# A nanobody against the helix end and flanking loops of TsaE

A phenylalanine sits at the end of a helix in the target, with a tyrosine just before it and a glycine just after. The target is the tRNA threonylcarbamoyladenosine biosynthesis protein TsaE from Campylobacterales, and the binder is a nanobody. All structures and binding effects here come from model predictions, so experiments might tell a different story.

Target sequence: MVKKFKVTKQVIPKAISEILAIINSSNGIILLEGDLASGKTTFVKEFVKYFGVEDDVTSPTFSIQHIYGTFIYHYDIYQKSVDEFIHLGLFDMLSEPGYHLIEWANQELAKLLKLYGFKFYHLKITAPEDSYRIYQVSDEWQH

Starting nanobody: EVQLVESGGGLVQAGGSLRLSCVASGIILNDFAQAWYRQPPGNERDWVATIFNEFTFYADSVKGRFTVSRDNAKNTLYLQMNSLEPEDTATYYCWDHDYDIWGQGTLVTVSS

Backbone model:
Amino acid sequence: MVKKFKVTKQVIPKAISEILAIINSSNGIILLEGDLASGKTTFVKEFVKYFGVEDDVTSPTFSIQHIYGTFIYHYDIYQKSVDEFIHLGLFDMLSEPGYHLIEWANQELAKLLKLYGFKFYHLKITAPEDSYRIYQVSDEWQH
Amino acid sequence: EVQLVESGGGLVQAGGSLRLSCVASGIILNDFAQAWYRQPPGNERDWVATIFNEFTFYADSVKGRFTVSRDNAKNTLYLQMNSLEPEDTATYYCWDHDYDIWGQGTLVTVSS
Repeated sequence: MVKKFKVTKQVIPKAISEILAIINSSNGIILLEGDLASGKTTFVKEFVKYFGVEDDVTSPTFSIQHIYGTFIYHYDIYQKSVDEFIHLGLFDMLSEPGYHLIEWANQELAKLLKLYGFKFYHLKITAPEDSYRIYQVSDEWQH
Repeated sequence: EVQLVESGGGLVQAGGSLRLSCVASGIILNDFAQAWYRQPPGNERDWVATIFNEFTFYADSVKGRFTVSRDNAKNTLYLQMNSLEPEDTATYYCWDHDYDIWGQGTLVTVSS
């Protein structure tokens, strides 16, 4: 399944509502792909805000993981290998109930998740112009 | 006019229970997210619970004691509060995602 959304900041909440309907669960892993400044952290901020959780969302570059509202897990694996992800114990945390949003995910991580039976969604964010983004959501890693 | 009106607050002994209601008018509560917050006296507002579709989420401090629910036929959001503790004393507010609005609040006081 592949679904695309053209989003401006005002309509991101509607895209999130539709992504949550696709997930249709209180648990989900979302692999966020996009270039620097594409809007990955903005997506996480709006996702947290969607649930009424008041918190300042920043990339967890130094701590690698941040938890919002007890059920939203935010990861930044910039320049981390999959082996480092496992060594840091982050793979085990994906079994915790809730939503897991992984910035800078890649195909190697996606293959590992699939091998271990984790269901995930791939959110690819591109910025054809400064005024909007394209969210592409799929239930497999799309090339 | 769009409104959320909370009710059901009051004075209760520690260990007791209360059920809060939040009645919406001018909007229809739907399967999008709604939440309960609370503001203890002299403190910032804290997130308590969220309902989205049939899924519910709770702050650690209330998990296992509080239950959020929604009755779409009555256009009402509920918070069942059990095993109340003095630290649950606060003004409780409901919130709706679509309109980004809050109610006036209902005061809950838990005495030891």

Numbering runs sequentially along each chain, without an antibody scheme. The phenylalanine is target F51, and the binder meets it with T50, F52 and F57 from CDR2. Binder A33 in CDR1 and H97 in CDR3 lie against the neighboring target Y50. Each candidate carries mutations made on the baseline, the best design so far.

## The aromatic contacts of the three CDRs

The binder bearing F55D+F57Y is predicted to engage the target far less tightly than the baseline does. Binder F55 normally rests on the target's N24–S26 loop, while F57 lies among target S26, F51, F71 and Y99. The candidate has no reliable pose, so its contacts cannot be read. A charge replacing one ring and a hydroxyl added to the other could each disturb the packing.

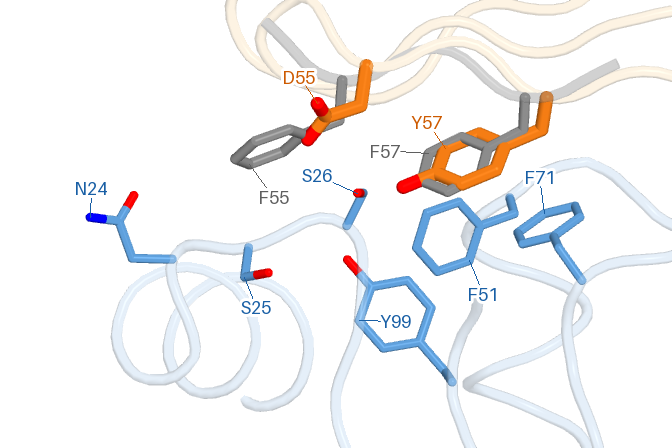
Binder F55D and F57Y near target N24, S25, S26, F51, F71 and Y99, with old side chains in gray, new ones in orange and target residues in blue. The close-ups each come from a single predicted structure, whose polar contacts are dashed; the discussion ignores those that don't recur across predictions.

With F32D+A33P in place, the binder appears to outbind the baseline in the model. F32 only grazes target S17 and Y50, whereas D32 hydrogen-bonds to Y50. P33 keeps alanine's contact with Y50 and also reaches target F51. A carboxylate is a good partner for a tyrosine hydroxyl, and proline offers a compact nonpolar ring that may stiffen CDR1. Either could account for the gain, and both are carried forward.

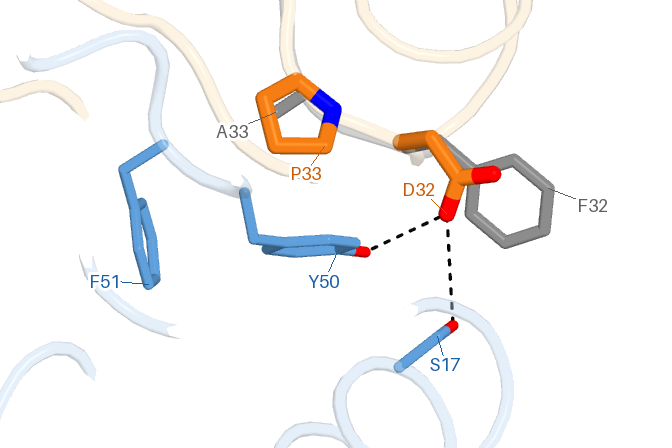
Binder F32D and A33P beside target S17, Y50 and F51.

W95Q appears to impair predicted binding severely. In the baseline, this CDR3 tryptophan covers target F51 and G52, and with glutamine the model finds no convincing placement. Glycine leaves the backbone open to a flat ring, a surface that a narrow, polar side chain probably cannot supply.

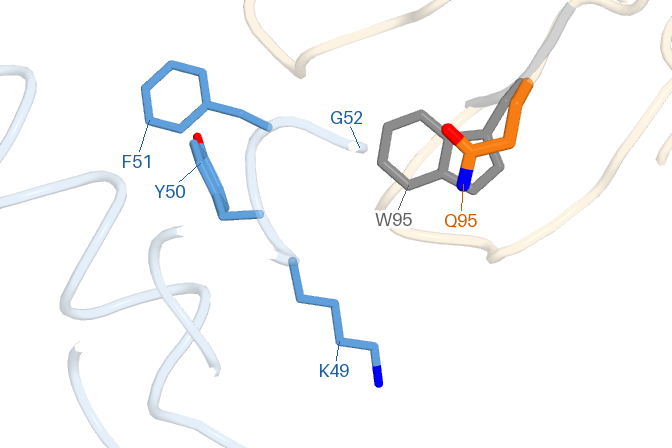
Binder W95Q, laid onto the earlier design's pose, near target K49, Y50, F51 and G52.

## CDR1 and CDR2, from the helix to the N24–S26 loop

The D32R+F55L variant, set against the baseline, is a much weaker predicted binder. It alters both the aspartate that hydrogen-bonds to target Y50 and the ring on the N24–S26 loop, and its pose is uncertain. Arginine reverses the charge and leucine covers less area, but this pair alone cannot apportion the loss.

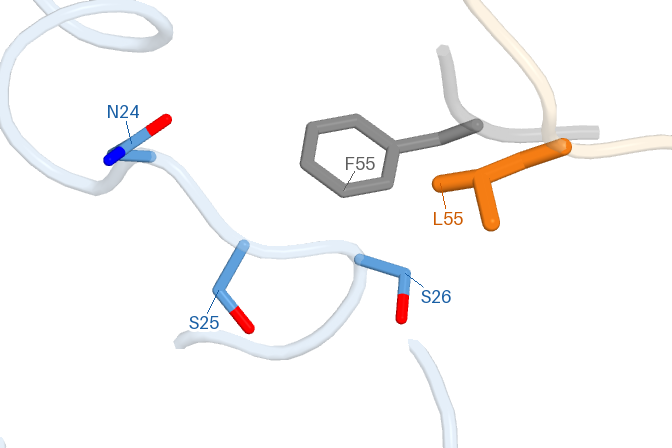
Binder F55L beside target N24, S25 and S26.

Taken together, P33E+F57N appears to disfavor binding strongly in the prediction, and no dependable pose emerges. Baseline P33 and F57 both touch target F51, with P33 also against Y50 and F57 against S26, F71 and Y99. Polar replacements plausibly suit this largely aromatic patch poorly, since burying them costs water contacts.

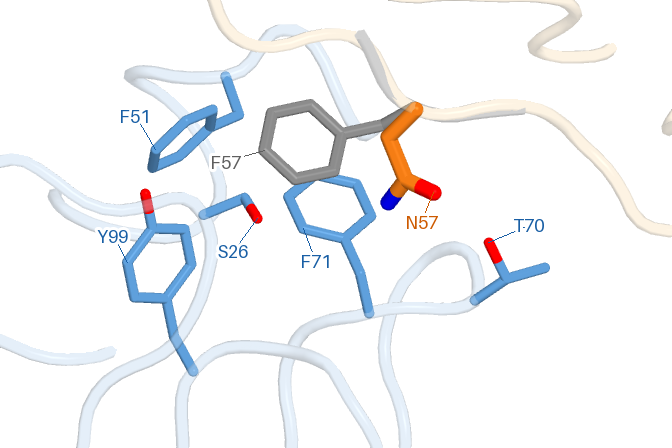
Binder F57N, laid onto the earlier design's pose, near target S26, F51, T70, F71 and Y99.

The computed outcome of F52M+F55Y is a large loss of binding. M52 keeps the contacts with target L20 and F51 but no longer reaches Y50. Y55 still lies along the loop and adds hydrogen bonds to N24 and to the backbone of N24 and S25. These contacts do not readily explain so large a drop. Methionine may fill its space less well, or the new bonds may not repay the water they displace.

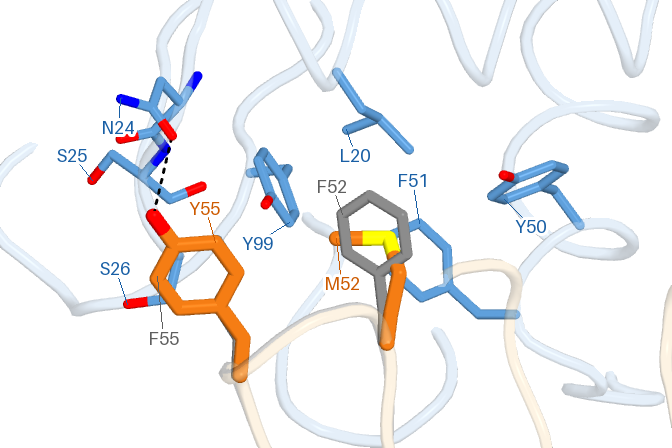
Binder F52M and F55Y among target L20, N24, S25, S26, Y50, F51 and Y99.

The binder bearing F55L alone is expected to engage the target less tightly than the baseline does. Leucine retains target S26 but loses N24 and S25, suggesting that a nonpolar side chain also needs the ring's reach. The loss is smaller than with D32R+F55L on the same baseline, which implies that D32R does further harm in that pair.

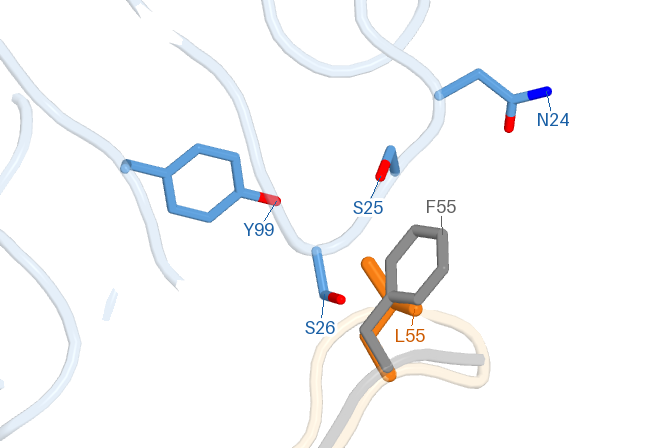
Binder F55L near target N24, S25, S26 and Y99.

With F55G in place, the modelled binder falls far short of the baseline and has no well-defined pose. Glycine removes the whole side chain that meets target N24, S25 and S26, and may also loosen CDR2. Its poorer showing than leucine fits the idea that even partial coverage of this loop is worth something.

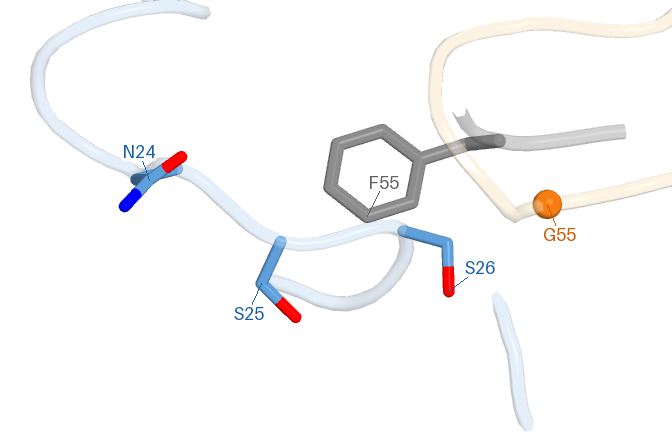
Binder F55G beside target N24, S25 and S26.

## Around target Y50 and T70

H97R appears to improve predicted binding greatly. Arginine lies against target Y50, just as histidine does, while binder F52 loses its own contact with that residue. The contacts alone therefore do not explain the gain. One possibility is that the long side chain and flat, positive guanidinium group suit the tyrosine ring better. H97R joins F32D+A33P in the baseline.

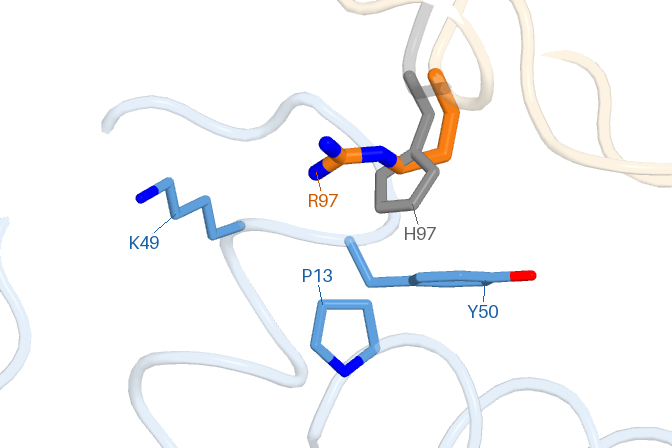
Binder H97R near target P13, K49 and Y50.

The P33Q+Y58F variant, set against this baseline, is a far weaker binder in the model, with no trustworthy pose. P33 normally fits against target Y50 and F51, and Y58 hydrogen-bonds to target T70 through its backbone. Phenylalanine could in principle keep that bond, so the longer, polar glutamine is the likelier culprit, though neither mutation is isolated.

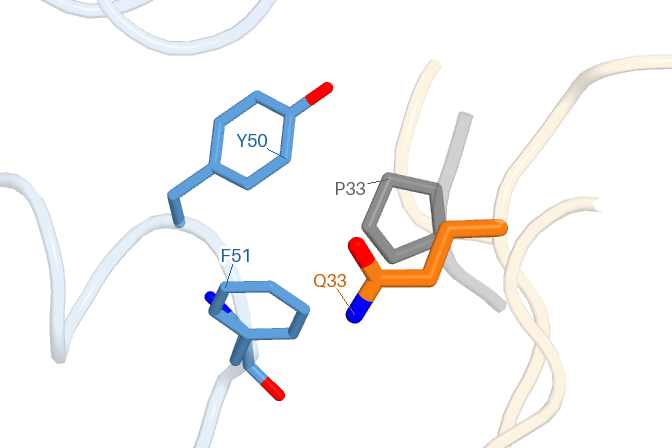
Binder P33Q beside target Y50 and F51.

As a pair, P33W+R97T appears to weigh heavily against predicted binding. Both original residues touch target Y50, P33 also touches F51, and the candidate cannot be placed with confidence. Tryptophan may be too bulky for the space proline occupies, while threonine may be too short to stand in for arginine.

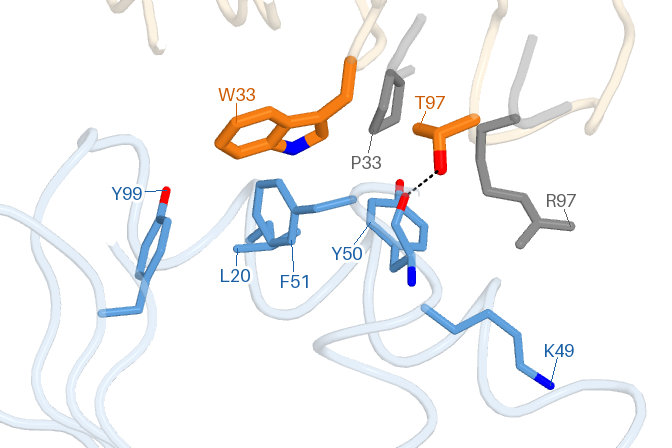
Binder P33W and R97T among target L20, K49, Y50, F51 and Y99.

The expected outcome of D32L+R97Q is a loss of binding. L32 cannot form the hydrogen bond to target Y50 and merely brushes S17 and Y50, much as the original phenylalanine does. Q97 stays against Y50 but lacks arginine's charge. The missing bond is the visible difference, although either mutation may contribute.

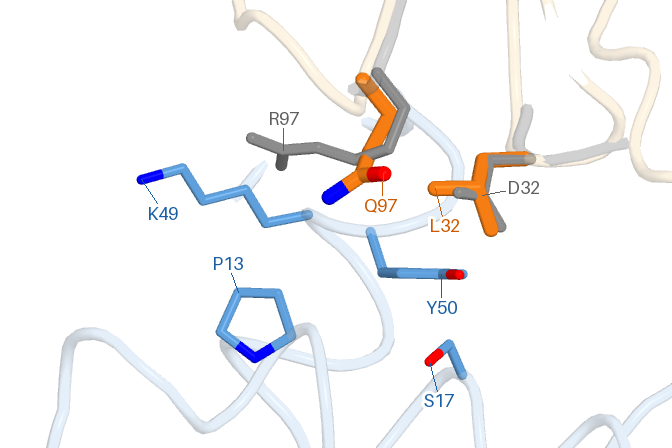
Binder D32L and R97Q near target P13, S17, K49 and Y50.

The binder bearing Y58S+R97Q is predicted to hold the target far less tightly than the baseline does. S58 keeps the backbone hydrogen bond to target T70 and Q97 still meets Y50, so the contacts leave the drop unexplained. Because the other R97Q candidate loses less, the ring at binder position 58 may matter, perhaps by supporting the nanobody's own structure.

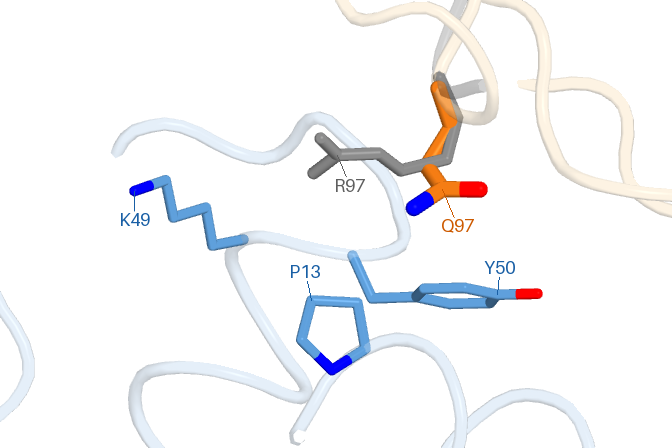
Binder R97Q near target P13, K49 and Y50.

## CDR2 and the target's loops

With F55E+A59T in place, the binder appears to underperform the baseline by a wide computed margin. E55 reaches only target S26, giving up N24 and S25, and binder F57 loses contact with target Y99. T59, like alanine, scarcely meets target T70. A carboxylate seems a poor substitute for a ring on this uncharged loop, but A59T may share the cost.

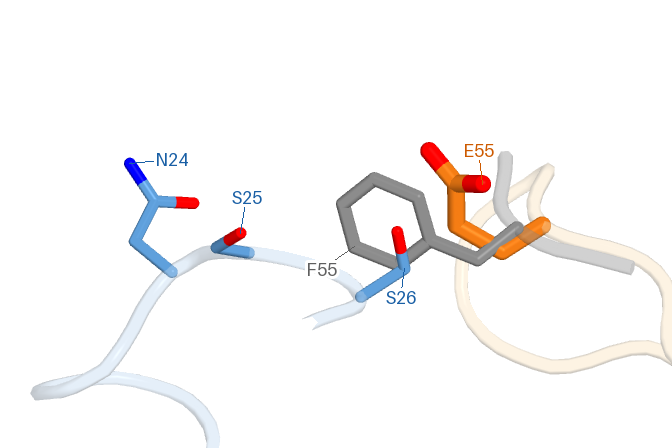
Binder F55E beside target N24, S25 and S26.

F55V appears to impair binding in the prediction. Like leucine, valine touches only target S26. Binder F57 also parts from target S26 and Y99, and binder D60 from target T70. This suggests that F55 helps seat the surrounding stretch of the binder as well as covering the loop.

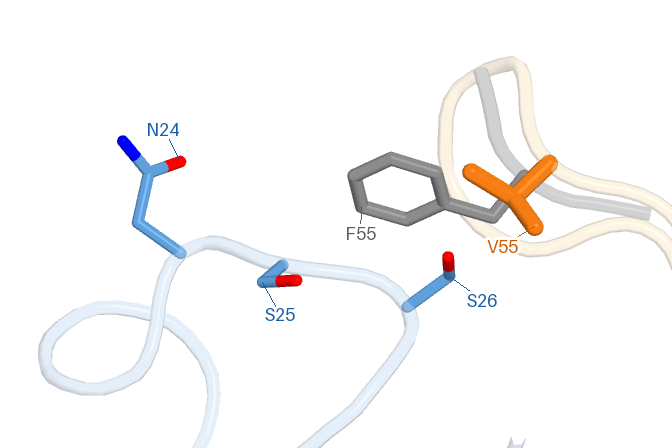
Binder F55V beside target N24, S25 and S26.

## The whole interface

The best design carries F32D+A33P+H97R. It is predicted to bind far better than the starting nanobody, and its interface is modelled with confidence.

Final nanobody: EVQLVESGGGLVQAGGSLRLSCVASGIILNDDPQAWYRQPPGNERDWVATIFNEFTFYADSVKGRFTVSRDNAKNTLYLQMNSLEPEDTATYYCWDRDYDIWGQGTLVTVSS

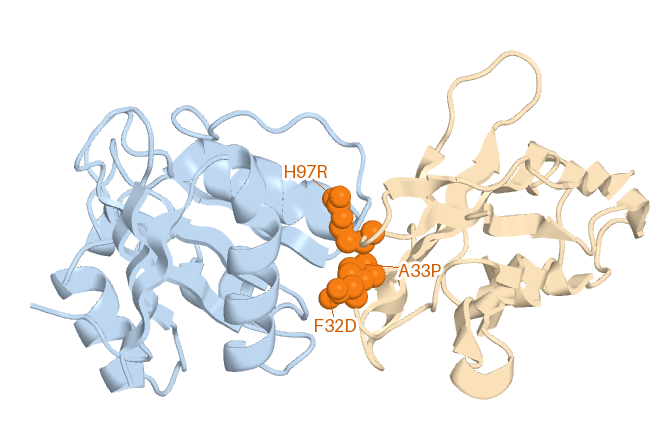
The final complex, with the target in pale blue, the binder in pale orange and the side chains that differ from the start as orange spheres.

Around target Y50, the predictions favor arginine at binder position 97, together with a hydrogen-bonding aspartate at 32 and a compact proline at 33. Arginine's benefit is shown on its own, whereas the other two gain as a pair.

Across the rest of the site they favor keeping the binder's rings: W95 over target F51 and G52, F55 along N24–S26, F52 against L20 and F51, and F57 among S26, F51, F71 and Y99. The evidence is most direct for W95 and F55, since F52 and F57 change only alongside other mutations.

Several contacts are modelled but never tested. Binder Y37 and T50 hydrogen-bond to the backbone of target G52 and F51, respectively. Binder W47 lies against target V53, G69 and F71, and in the final complex binder R45 forms a salt bridge with target E54.

The predictions argue against shrinking the interface rings or exchanging them for polar groups. Combinations that put a long or bulky residue at binder position 33, or replace Y58, also fare poorly, and extra hydrogen bonds do not guarantee a gain. They favor broad aromatic coverage of target F51 and the nearby loop, with charged partners beside Y50.